Scientist: The target is a HEAT repeat domain-containing protein from Candidatus Heimdallarchaeota archaeon: MAEPEKNETEVLVEKLKINKVRTIITDSLEKSQEDFEEYLCYGKYGSEKFKKGDYTLDADDKEMQRKLHSKNFTKALKTLLQDSLEVKPIIEELSKNDSDDEVRSWAKSLLAKL

The starting antibody Fv, numbered sequentially along each chain, is: VH: QVQLQESGPGLVKPSETLSLTCTVSGGSISSSRYSWGWIRQPPGKGLEWIGSILYTGSTNYNPSLKSRVTISVDTSKNQFSLKMNSMTAADTAVYYCARLRALPPKDSGKVILPYLKYWGQGTLVTVSS VL: QSALTQPPSVSGAPGQRVAISCTGSSANIGAGFPVHWYQQLPRTAPKLLIYGGGMRRSGVPDRFSGSQSGTSASLVITGLQPEDEADYFCQSYDNSLNALVFGTGTKVTVL

Structure prediction before any mutation:
């Protein structure tokens, strides 16, 4: 017997699952950027550094960026683990074929933890 | 992913009021982290900031346009709107809606970081008799 | 008059480096407000490239970079590609106007 062909409803459900997982990844990346913006603007440097026009990142700033990225990565991982192991093939697809290199990189990191 | 879409009439008679609505999808308009803005661009010319609104109703307007602009928000429909009175031919432009960071109070001492990451596709509004 | 001034056009051959200046005042860039940069292809909405004093938006090639100092900012494109032919706008905040301000725009032509 030939394998049954997917109908239109099954194709749409698969696209929705891919979009849901991708949204978790892109929301986490956006949250990481916004947390770092708040660190720079309201935290370590406050208004005085920005009033002087100094936007260069030193080693401490880059370490904070990495910490905030890791924090939001951990939150995304917890959310994906609650959705079950069936998300793994979707994350594999995103890691190889997504057009955004940050989404691909994040998806590869998630695979290493799944 | 947040998406924004402008809607409204493409043609407005001189002296009448322009009314545009921006529908937000893929995210909630009710967020303290963002404000919701209007920008316009006359054909072949540069970009002009019109104003923005927080989901709470608090607004910030370009002072050169403030006397004839009203921006409003409808959180139940996930929409915000622009009304601009007394339209003239000089107001012919592509009108964009966009999402930007919420602006801190001017006197807070905080740096203002309003960038416009998500834009609608734009809608051409022609002011002609 | 625009609060931020850009050259009307710049040009370069493929592979070359071009730079776009954005000149402001003590009320905007000189007050320490960050400069953001947008690319606008014909008949499309502007797209954010660089924000917050040089941070690149996800998906923007690293051949685009931004910097600012004093009352001015610069967008640099290295390794110029034909698809970079577009209009480019800077944007900041002006303390005296209490409003966002855009630059006058620069057309980049790839020769």

Colleague: All structures and binding effects here are computed predictions, not measurements.

Scientist: What happens with heavy-chain R33Y and L113K?

Colleague: The variant ranks far worse. R33 forms salt bridges with target E34, D35 and E38, which tyrosine cannot do, while L113 rests against target E37 and C41. Losing the arginine's charge may hurt, but there is no reliable model of the new complex to show it.

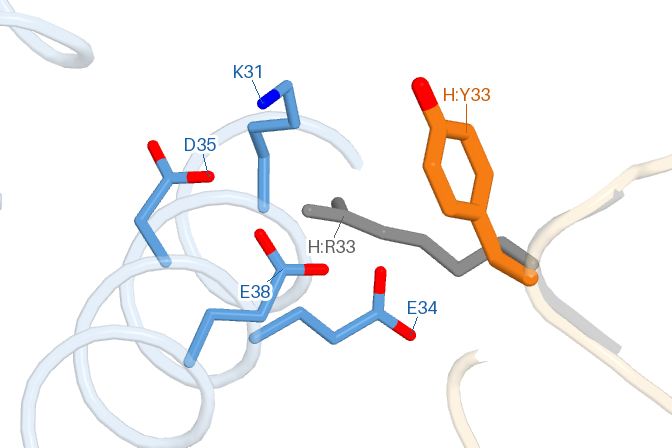
Heavy-chain R33Y is overlaid on the baseline pose, with the old side chain gray, the new one orange, and target K31, E34, D35 and E38 blue. Only one of the repeated predictions is pictured each time, with dashes for its possible hydrogen bonds; the description keeps to bonds found in a majority of the models.

Scientist: And heavy-chain R33E, Y34P and K117R?

Colleague: Predicted affinity is lower. R33E puts a negative charge where the baseline meets three target carboxylates, and proline cannot supply Y34's hydrogen bond to target E34. K117R keeps the charge that pairs with target E30, so it seems the mildest replacement, though the variant's placement is uncertain.

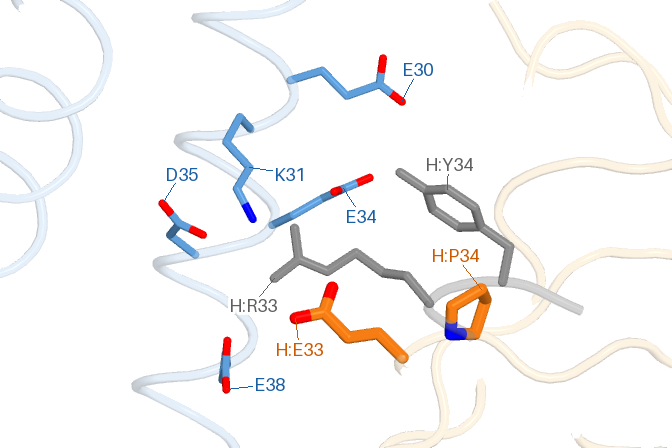
Heavy-chain R33E and Y34P appear with target E30, K31, E34, D35 and E38.

Scientist: What about heavy-chain R101Y and G109D with light-chain G52Q?

Colleague: That comes out far behind in the prediction. Tyrosine cannot keep R101's salt bridges to target E37 and E38. G109 has no stable contact and G52 only grazes target Y55. Making the heavy-chain loop more negative probably suits this acidic surface poorly, but the new contacts cannot be trusted.

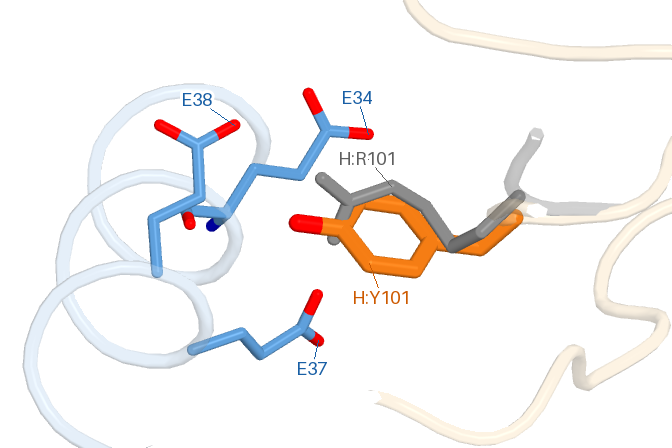
Heavy-chain R101Y is overlaid on the baseline pose beside target E34, E37 and E38.

Scientist: How do heavy-chain P114I and light-chain G53L fare?

Colleague: They rank better, and both enter the baseline. Where glycine only brushes target Y55, leucine nestles against target L40, C41, F50 and Y55. Covering this hydrophobic patch plausibly outweighs the salt bridges that heavy-chain R33 and R101 lose with target E38. Neither P114 nor I114 makes steady contact, though that replacement could matter indirectly.

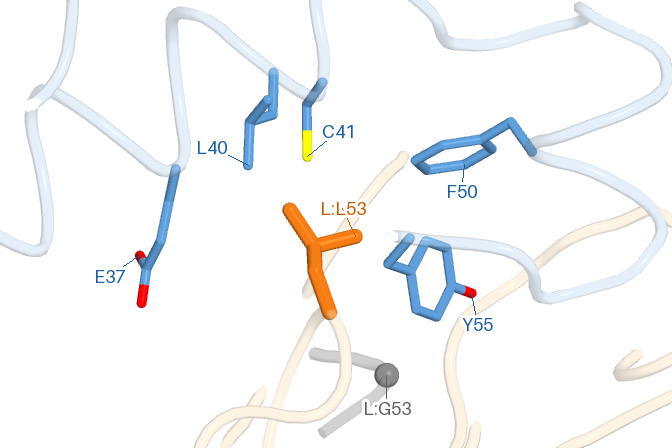
Light-chain G53L is shown with target E37, L40, C41, F50 and Y55.

Scientist: What do heavy-chain K106Y and Y115N do?

Colleague: Predicted affinity is much lower. Either residue at 106 lies against target Y42. N115 still hydrogen-bonds to target E37 but lacks the ring's packing against it. The binder also shifts, and heavy-chain L103 and L113 lose contact with target E37 and C41, respectively. The hydrogen bond alone may be insufficient.

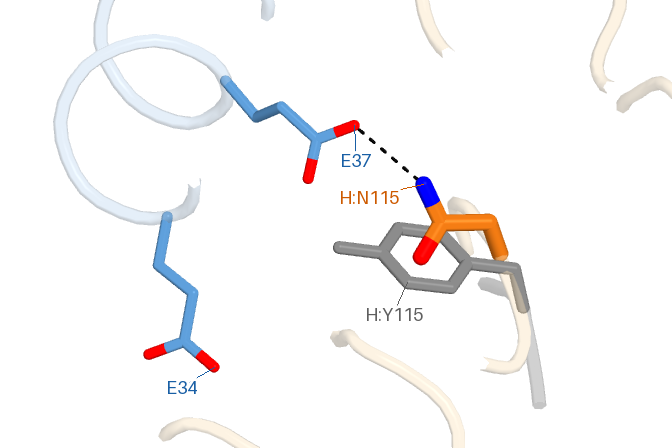
Heavy-chain Y115N is drawn beside target E34 and E37.

Scientist: And heavy-chain P104Y with light-chain L53H?

Colleague: The ranking is about level, so the baseline stays. Y104 loses proline's backbone hydrogen bond to target Y42. H53 gives up target L40 and C41 but keeps F50 and Y55, adding contact with Y45 and a hydrogen bond to Y55. Gains and losses may cancel.

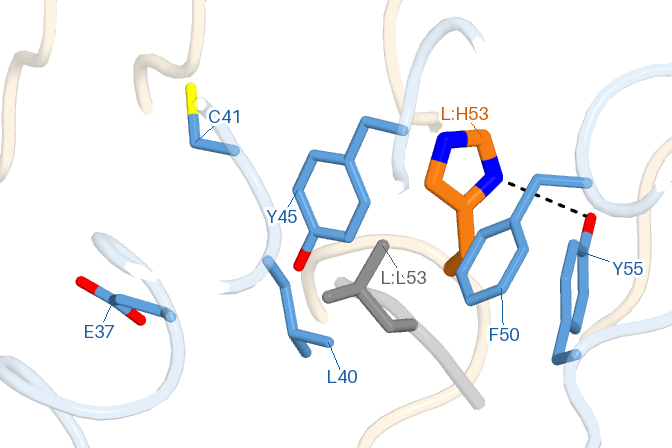
Light-chain L53H appears among target E37, L40, C41, Y45, F50 and Y55.

Scientist: What of heavy-chain P104T and I112F with light-chain S58Y?

Colleague: This variant ranks worse. In a shifted pose, F112 reaches more of the target's hydrophobic patch than isoleucine does, but T104 loses the backbone hydrogen bond to target Y42. Y58 exchanges serine's hydrogen bonds to target D100 and E102 for packing against T26 and D100. The added packing apparently fails to compensate.

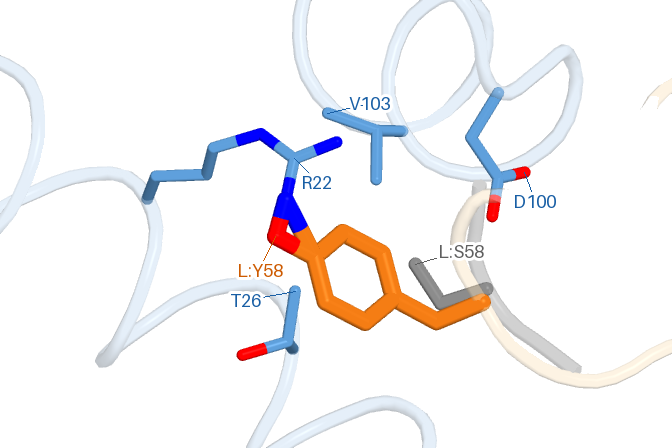
Light-chain S58Y is shown near target R22, T26, D100 and V103, with the old binder overlaid on the new pose.

Scientist: How about heavy-chain R101H and L113R with light-chain G54M?

Colleague: They fall far behind in the prediction. Mostly neutral histidine is a poor substitute in R101's salt bridge to target E37, and R113 puts a long, charged side chain where leucine meets target E37 and C41. G54 scarcely reaches target Y55. Without a dependable pose, the cause stays open.

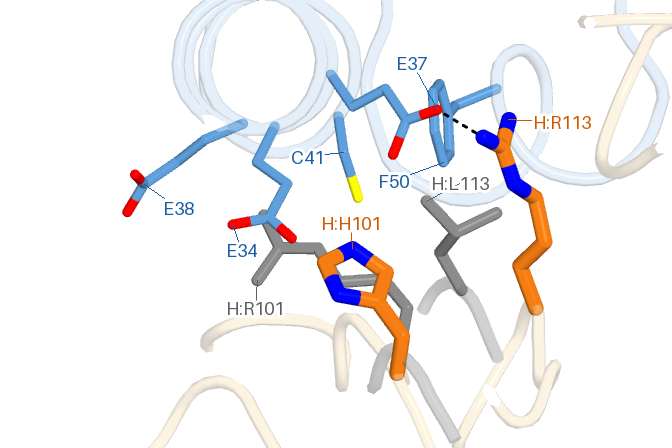
Heavy-chain R101H and L113R are drawn with target E34, E37, E38, C41 and F50.

Scientist: And heavy-chain A102G and P104R with light-chain M55F?

Colleague: Predicted affinity is higher, and all three join the baseline. Methionine only skims target Q33 and F36, whereas phenylalanine settles against L40. G102 and R104 just brush target Y42, and P104's backbone hydrogen bond is gone. Heavy-chain R33 and R101 regain their salt bridges to target E38, while light-chain L53 leaves target L40. The ring and restored bridges may both help, but no replacement is tested alone.

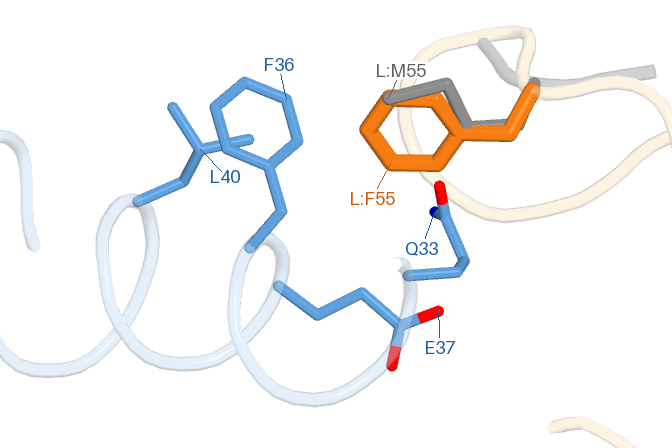
Light-chain M55F appears with target Q33, F36, E37 and L40.

Scientist: What follows from light-chain G52N and S58Y?

Colleague: The pair ranks far worse. N52 gains a hydrogen bond to target E37, but Y58 again forfeits those to target D100 and E102, lying instead against T26, L29, E30 and E102. Both variants containing S58Y fall behind, which suggests that a small hydrogen-bond donor fits here.

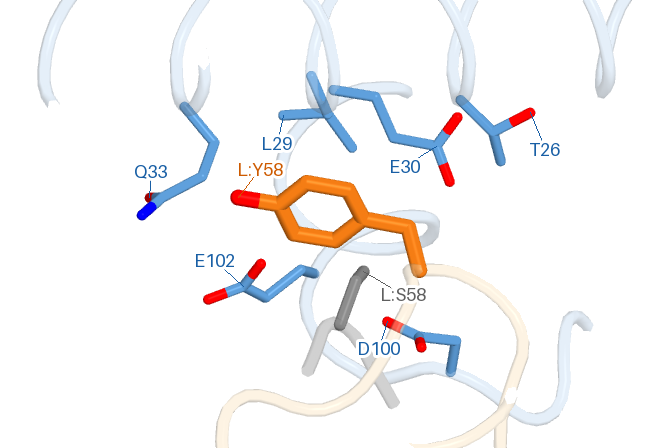
Light-chain S58Y is shown with target T26, L29, E30, Q33, D100 and E102.

Scientist: What about light-chain G32A and G52R?

Colleague: They come out behind in the prediction. Both glycines have only glancing contacts, whereas A32 meets target K52, and R52 lies against target F50 and hydrogen-bonds to Y55. Those gains do not explain the result. Heavy-chain L103 losing its packing against target E37 and E38 might contribute.

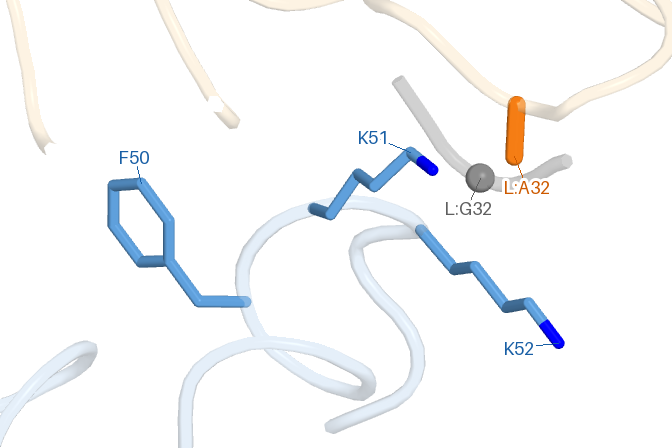
Light-chain G32A is drawn beside target F50, K51 and K52.

Scientist: And heavy-chain I112Y and Y118N with light-chain L53Q?

Colleague: Predicted affinity is far lower. N118 loses both the hydrogen bond and the packing that tyrosine makes with target E30. Residue 112 moves from target S47 and F50 to Y45, while Q53 keeps target F50 and Y55 but loses K49. Asparagine may be too short, and glutamine too polar.

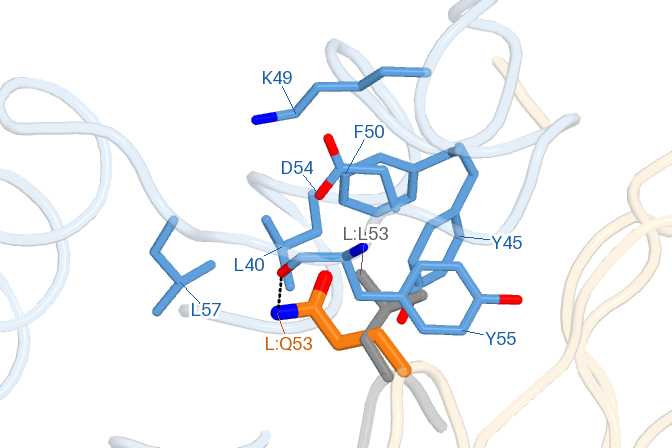
Light-chain L53Q appears with target L40, Y45, K49, F50, D54, Y55 and L57.

Scientist: How do heavy-chain R33K and R99L compare?

Colleague: They rank much worse. Lysine keeps the salt bridge to target E34, loses those to D35 and E38, and sits near the like charge of target K31. Leucine drops R99's bridges to target E30 and E34. Arginine's broad charged group seems suited to spanning neighboring carboxylates.

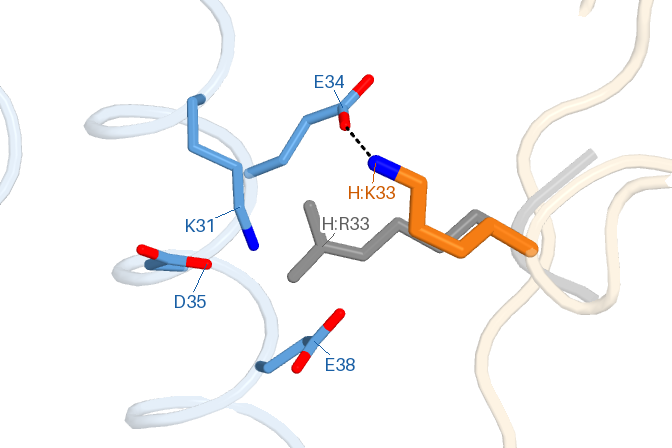
Heavy-chain R33K is shown with target K31, E34, D35 and E38.

Scientist: What happens with heavy-chain Y118R and light-chain G54L?

Colleague: The prediction puts them far behind. R118 trades tyrosine's hydrogen bond and packing at target E30 for a salt bridge, and L54 makes fuller contact with target Y55 than glycine does. However, heavy-chain R99 loses its bridge to target E34, and heavy-chain I112 leaves target F50. The new side chains may disturb the wider fit.

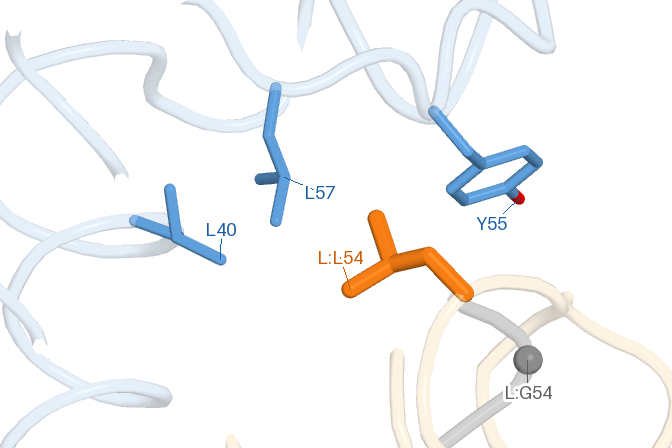
Light-chain G54L is drawn with target L40, Y55 and L57.

Scientist: Which design is best overall?

Colleague: The one carrying heavy-chain A102G, P104R and P114I with light-chain G53L and M55F. It ranks far better than the start, with moderate confidence in its predicted interface: VH: QVQLQESGPGLVKPSETLSLTCTVSGGSISSSRYSWGWIRQPPGKGLEWIGSILYTGSTNYNPSLKSRVTISVDTSKNQFSLKMNSMTAADTAVYYCARLRGLRPKDSGKVILIYLKYWGQGTLVTVSS VL: QSALTQPPSVSGAPGQRVAISCTGSSANIGAGFPVHWYQQLPRTAPKLLIYGLGFRRSGVPDRFSGSQSGTSASLVITGLQPEDEADYFCQSYDNSLNALVFGTGTKVTVL

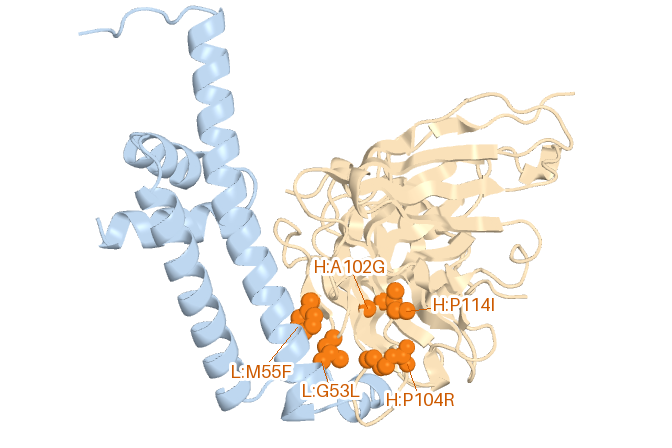
The final complex shows the target in pale blue and the binder in pale orange, with side chains that differ from the start as orange spheres.

Scientist: So what does this target want from a binder?

Colleague: The predictions favor positive charges along the target's acidic helix, from E30 to E38, supplied by heavy-chain R33, R99, R101 and K117. Beside them, heavy-chain Y34, Y115 and Y118 combine packing with hydrogen bonds to target E34, E37 and E30, respectively.

They also favor hydrophobic side chains, with light-chain L53 against target F50 and Y55, light-chain F55 against target L40, and heavy-chain L103, I112 and L113 adding packing. Small, polar light-chain S58 suits target D100 and E102.

Variants fall behind when they remove those arginines or tyrosines, put a positive charge at heavy-chain 113, or enlarge light-chain G52, G54 or S58. Because the replacements come in groups, each preference is an inference, but an extra contact often fails to raise predicted affinity when existing ones are lost.